Student: The target is 5-formyltetrahydrofolate cyclo-ligase from Bacillaceae. Its site combines phenylalanines and charged residues across loops, strands and helices.

Target sequence: MDKTELRKSMIAYLKSLDAREKQNIEEKLHARLFSSNLWNHAKTIGITVSQGFEWDTKPIIETGWGQGKTVCVPKCVPEEKKLLFYRLDLFGQLEKSFFNLLEPKTNETEQVDKQKIDLLVVPGLVFNTKGYRIGFGGGYYDRFLADFPNDTVSLVYSEQIREDLPLQSYDIAVKHIVTENGILK

Starting minibinder: MTDKEIEKILKVISEGVEDDLGLGSADVAAMDYDERLALLRKLLKRNPKFNPSEEEIKEMADYLRRKLN

Tutor: All the structures and binding effects here are computed predictions, not measurements. Each variant is built on the best design so far, called the reference.

Student: In the binder, Ala29 touches target Phe136 and Leu43 touches target Phe99. What affinity change is expected from Ala29 to Leu with Leu43 to Val?

Tutor: A large decrease. Leu29 still meets Phe136, but Val43 loses Phe99. Valine may be too short, or leucine too bulky; the pair doesn't separate these causes.

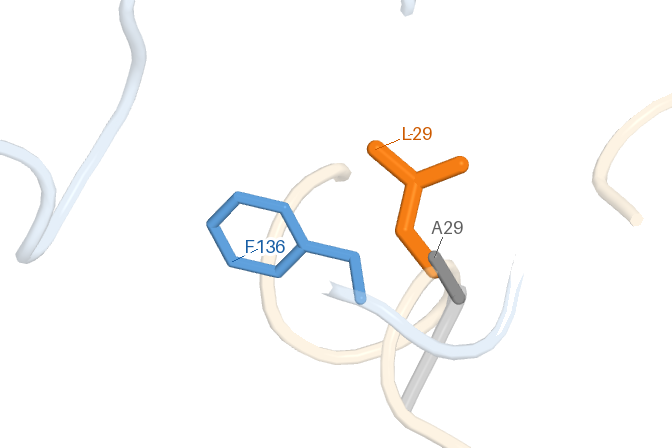
Ala29 to Leu beside target Phe136, with the old side chain gray, the new one orange and the target blue. The close-ups each come from a single predicted structure, whose polar contacts are dashed; the text goes by what most predictions agree on, which may be fewer bonds.

Student: Arg66 makes a backbone hydrogen bond to target Tyr140. Lys67 bonds to the target's Cys76 backbone and pairs with its Glu103. Would Arg66 to Ile with Lys67 to Trp bind better or worse?

Tutor: Worse than the reference, by prediction. Ile66 keeps its bond and Trp67 rests against target Pro78 and Phe98, but lysine's polar links vanish, which probably hurts.

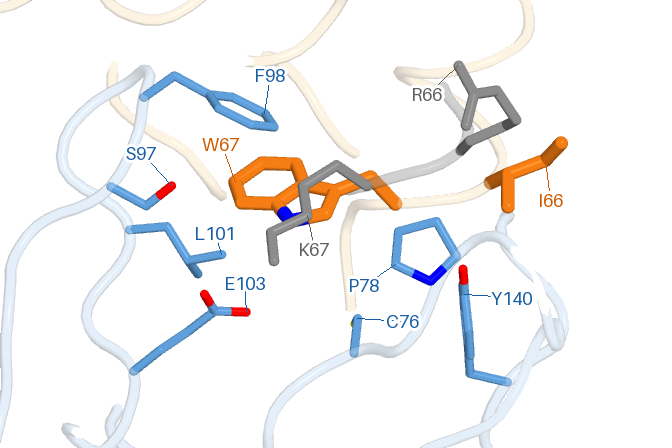
Arg66 to Ile and Lys67 to Trp near target Cys76, Pro78, Glu103 and Tyr140.

Student: Ala26 touches target Phe53 and Phe136, and Asn69 shares a backbone hydrogen bond with target Gly138. What do Ala26 to Arg and Asn69 to Gly do to affinity?

Tutor: They raise predicted affinity, making this the reference. Arg26 keeps both rings and adds a salt bridge to target Glu54, a plausible source of the gain. Gly69 keeps the backbone bond, which needs no side chain.

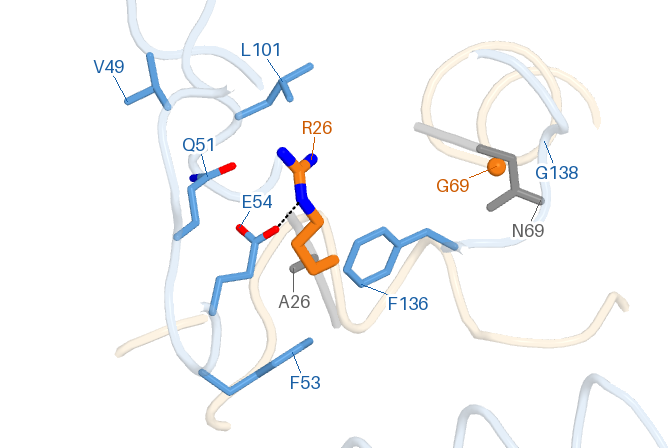
Ala26 to Arg and Asn69 to Gly with target Phe53, Glu54, Phe136 and Gly138.

Student: Loop residue Leu23 grazes target Phe99, and Ala29 meets target Phe136. True or false: Leu23 to Phe with Ala29 to Gln binds about as well as the reference?

Tutor: False; modelled binding is worse. Phe23 reaches Phe99 and Gln29 retains Phe136, but binder Val17 loses Phe99 and hydrogen bonds to target Asn100 and Lys15 disappear. The new ring may displace its neighbours.

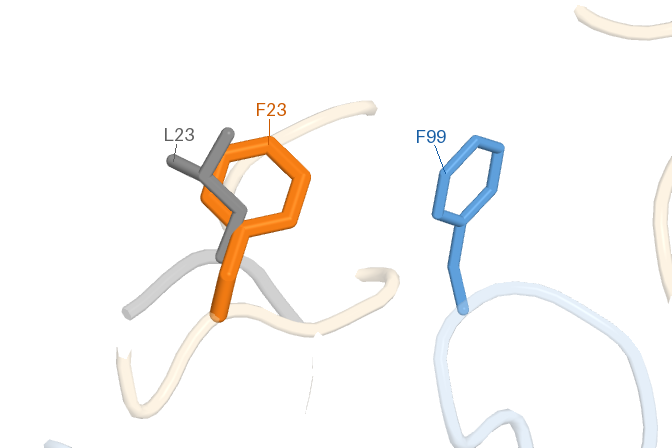
Leu23 to Phe beside target Phe99.

Student: Ser25 hydrogen-bonds to target Gln51, and both it and Val28 contact target Phe99. Is Ser25 to Met with Val28 to Tyr favourable?

Tutor: No, it is predicted to be strongly unfavourable. Both still contact Phe99, but the Gln51 bond goes with serine's hydroxyl, and binder Gly69 loses its backbone bond. Crowding may contribute.

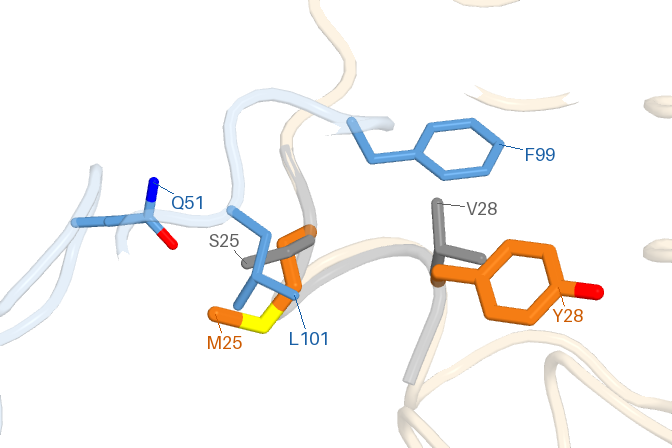
Ser25 to Met and Val28 to Tyr near target Gln51, Phe99 and Leu101.

Student: Ala30 touches target Arg7, while Lys49 has no lasting target contact. What change is expected from Ala30 to Val with Lys49 to Gln?

Tutor: An increase in predicted affinity, so both carry forward. Val30 reaches target Ile11 and Phe136 as well as Arg7, probably filling a hydrophobic gap. Gln49 remains without a steady partner.

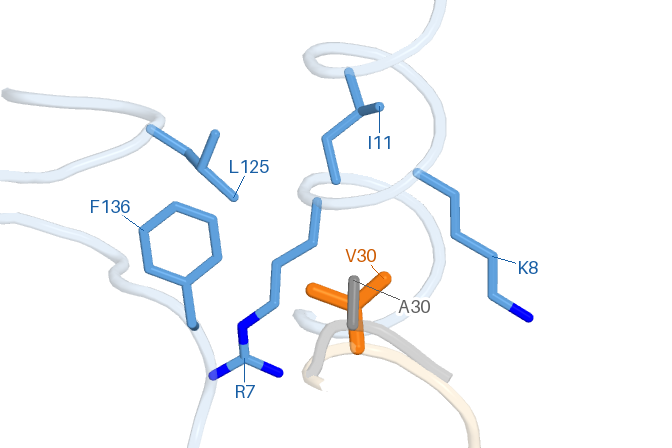
Ala30 to Val among target Arg7, Ile11 and Phe136.

Student: Asp27 pairs with target Lys15. Lys67 holds target Cys76 and Glu103, though close to the target's positive Lys75. Would Asp27 to Phe with Lys67 to Met bind better or worse?

Tutor: Far worse, as computed. Phe27 meets target Ile11 and Met67 preserves lysine's packing, but both salt bridges and the Cys76 hydrogen bond go. Nonpolar contact apparently cannot compensate.

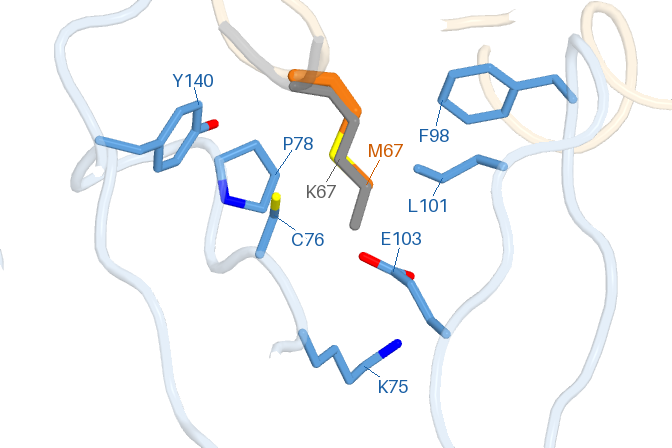
Lys67 to Met near target Lys75, Cys76 and Glu103.

Student: Asp3 sits near the similarly charged target Glu79, Lys11 brushes target Lys96 and Phe98, and Asp27 pairs with target Lys15. What do Asp3 to Tyr, Lys11 to Leu and Asp27 to Glu do?

Tutor: They raise modelled affinity, giving a new reference. Tyr3 lies against target Pro78 and Glu79, whose backbones now bond to binder Arg66. Leu11 meets target Ser97, and Glu27 keeps the salt bridge while reaching target Phe53. Less repulsion and more packing may both help.

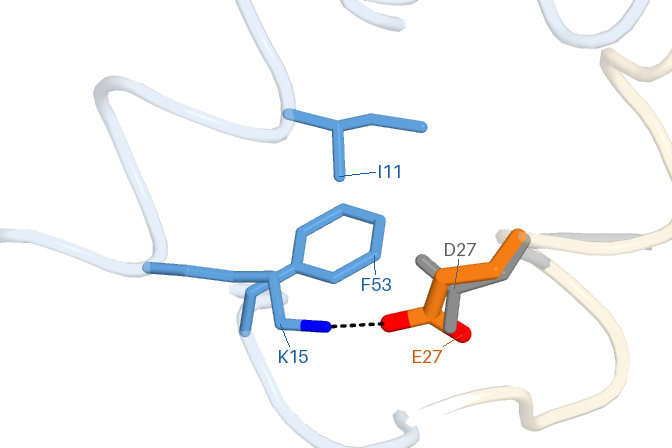
Asp27 to Glu with target Ile11, Lys15 and Phe53.

Student: Tyr3 now covers target Pro78 and Glu79, while Arg26 spans target Phe53, Glu54 and Phe136. True or false: Tyr3 to Asp with Arg26 to Gly leaves binding about equal?

Tutor: False; predicted binding is much weaker. Gly26 hardly reaches the target, Asp3 again faces a negative charge, and binder Arg66 loses its new bonds. Either mutation could be costly.

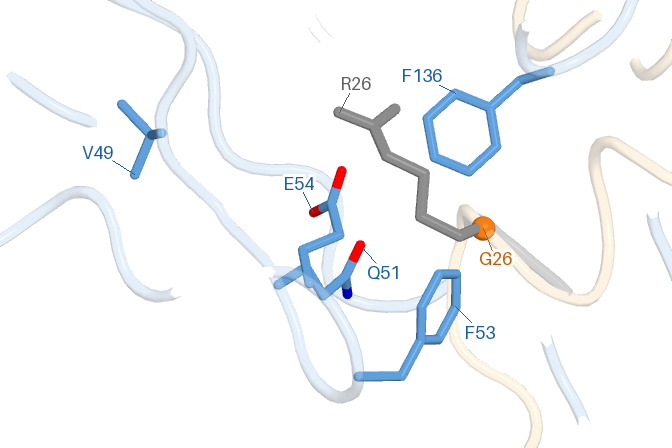
Arg26 to Gly near target Phe53, Glu54 and Phe136.

Student: Ser25 bonds to target Gln51, Glu35 pairs with target Lys8, and Leu68 touches target Phe98. Is combining Ser25 to Thr, Glu35 to Leu and Leu68 to Pro favourable?

Tutor: No, the prediction is far poorer. Thr25 keeps the bond, but Leu35 loses the salt bridge and Pro68 trades Phe98 for target Cys76. Proline may also distort its helix.

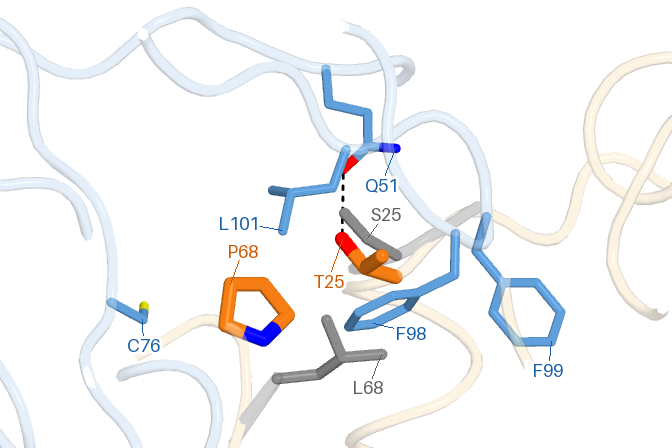
Ser25 to Thr and Leu68 to Pro with target Gln51, Cys76 and Phe98.

Student: Val17 rests on target Phe99, and Glu18 hydrogen-bonds to target Asn100. What affinity change is expected from Val17 to Phe with Glu18 to Asn?

Tutor: A decrease. Phe17 finds no stable contact, and Asn18 touches Phe99 instead of bonding to Asn100. The ring may not fit where valine does.

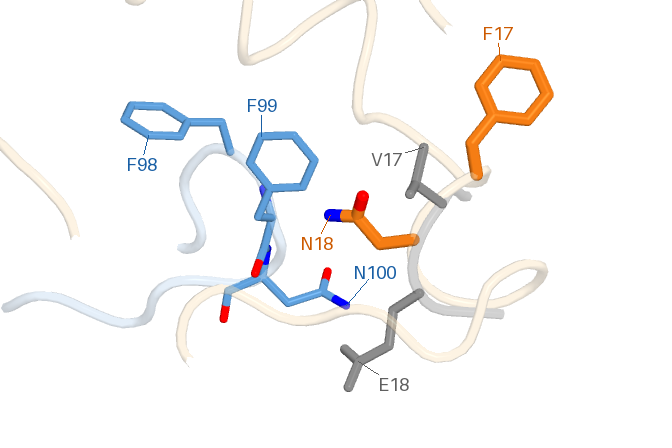
Val17 to Phe and Glu18 to Asn near target Phe99 and Asn100.

Student: Ser14 nestles against target Phe98 and Phe99, bonding to the latter's backbone, and Tyr3 meets target Pro78 and Glu79. Would Tyr3 to Asp with Ser14 to Thr bind better or worse?

Tutor: Worse, by prediction. Thr14 keeps serine's contacts, so suspicion falls on Asp3, which again faces Glu79 as binder Arg66 loses its bonds to that loop.

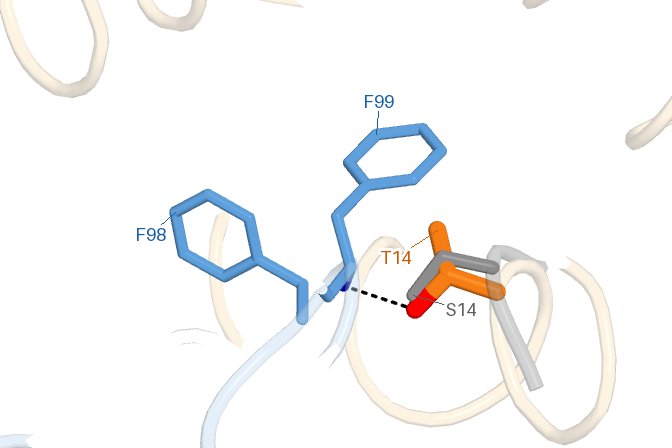
Ser14 to Thr beside target Phe98 and Phe99.

Student: Ser14 has that bond to target Phe99, Ala29 touches target Phe136, and Arg65 skims target Gly137. What do Ser14 to Met, Ala29 to Val and Arg65 to Gln do?

Tutor: They lower computed affinity sharply. Val29 and Gln65 change contacts little, but Met14 loses the hydrogen bond, and binder Val17 and Ser25 stop packing against Phe99. Methionine may crowd that loop.

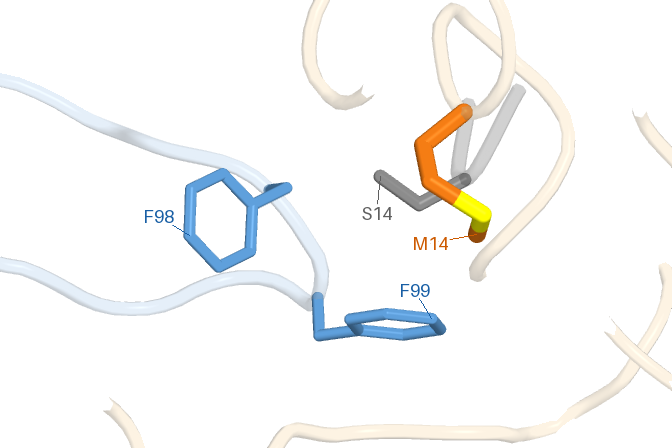
Ser14 to Met beside target Phe98 and Phe99.

Student: Arg26 pairs with target Glu54, and Val30 touches target Arg7, Ile11 and Phe136. True or false: Arg26 to Ala with Val30 to Ala roughly matches the reference?

Tutor: False; modelled binding is far worse. Ala26 keeps its aromatic contacts without the salt bridge, and Ala30 only grazes the target. Binder Gln49 and Gly69 remain, so the reverted pair matters, though their shares are unknown.

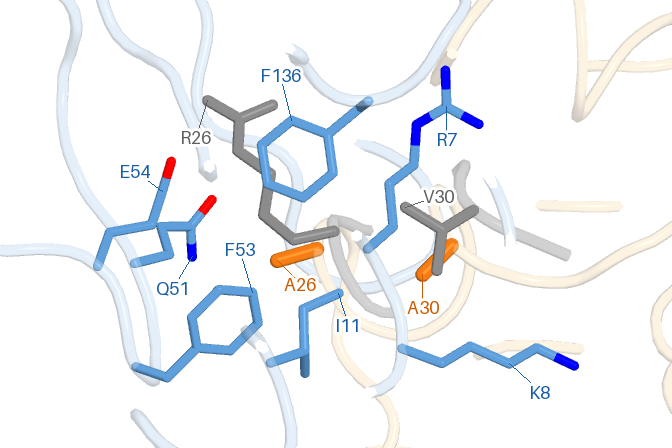
Arg26 to Ala and Val30 to Ala with target Arg7, Ile11, Glu54 and Phe136.

Student: Val17 touches target Phe99, Gly22's backbone bonds to target Lys15, and Lys67 links target Cys76 and Glu103. Is combining Val17 to Tyr, Gly22 to Gln and Lys67 to Tyr favourable?

Tutor: No, predicted binding falls greatly. Gln22 keeps its bond, but Tyr17 loses Phe99. Tyr67 hydrogen-bonds to Glu103, probably a poor exchange for the salt bridge and Cys76 bond.

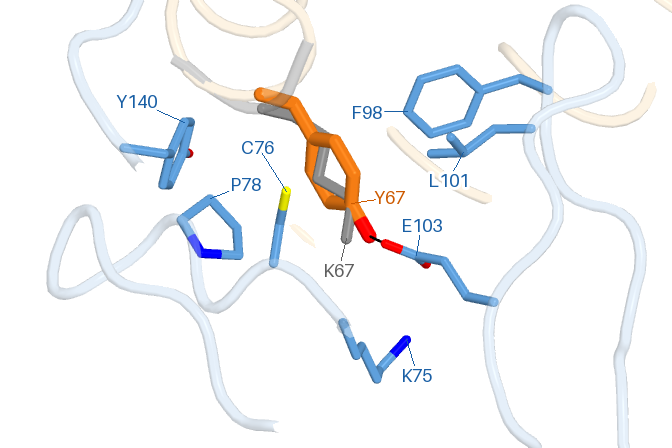
Lys67 to Tyr near target Cys76, Pro78, Phe98 and Glu103.

Student: Which design is best overall?

Tutor: The one carrying Asp3 to Tyr, Lys11 to Leu, Ala26 to Arg, Asp27 to Glu, Ala30 to Val, Lys49 to Gln and Asn69 to Gly. It is predicted to bind far better than the start, with a confidently modelled interface.

Its sequence: MTYKEIEKILLVISEGVEDDLGLGSREVAVMDYDERLALLRKLLKRNPQFNPSEEEIKEMADYLRRKLG

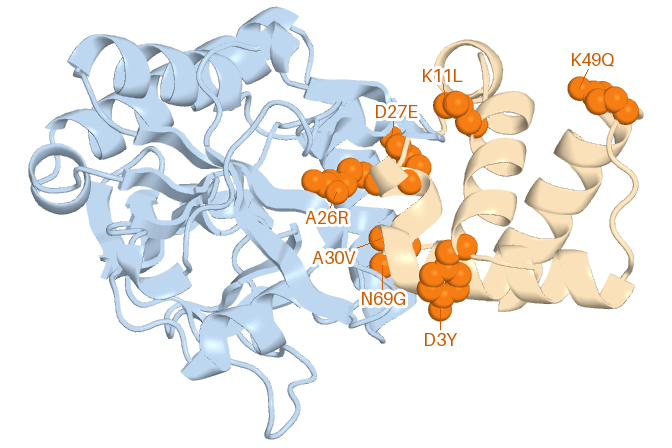
The final complex, with the target pale blue, the binder pale orange and side chains that differ from the start as orange spheres.

Student: What does this target want from a binder?

Tutor: The predictions favour a snug fit around target Phe98 and Phe99, using aliphatic binder residues such as Val17, Val28, Leu43 and Leu68, with small hydrogen-bonding serines at 14 and 25. They also favour complementary charges: binder Arg26 and Lys67 facing target Glu54 and Glu103, and binder Glu27 and Glu35 facing target Lys15 and Lys8. Binder Tyr3 and Val30 extend the packing.

They argue against an acid at binder position 3, aromatics at 17, extra bulk at 14, 25 or 29, shrinking 26 and 30, and removing the charge at 67. Because the mutations come in groups, each single-position preference remains an inference.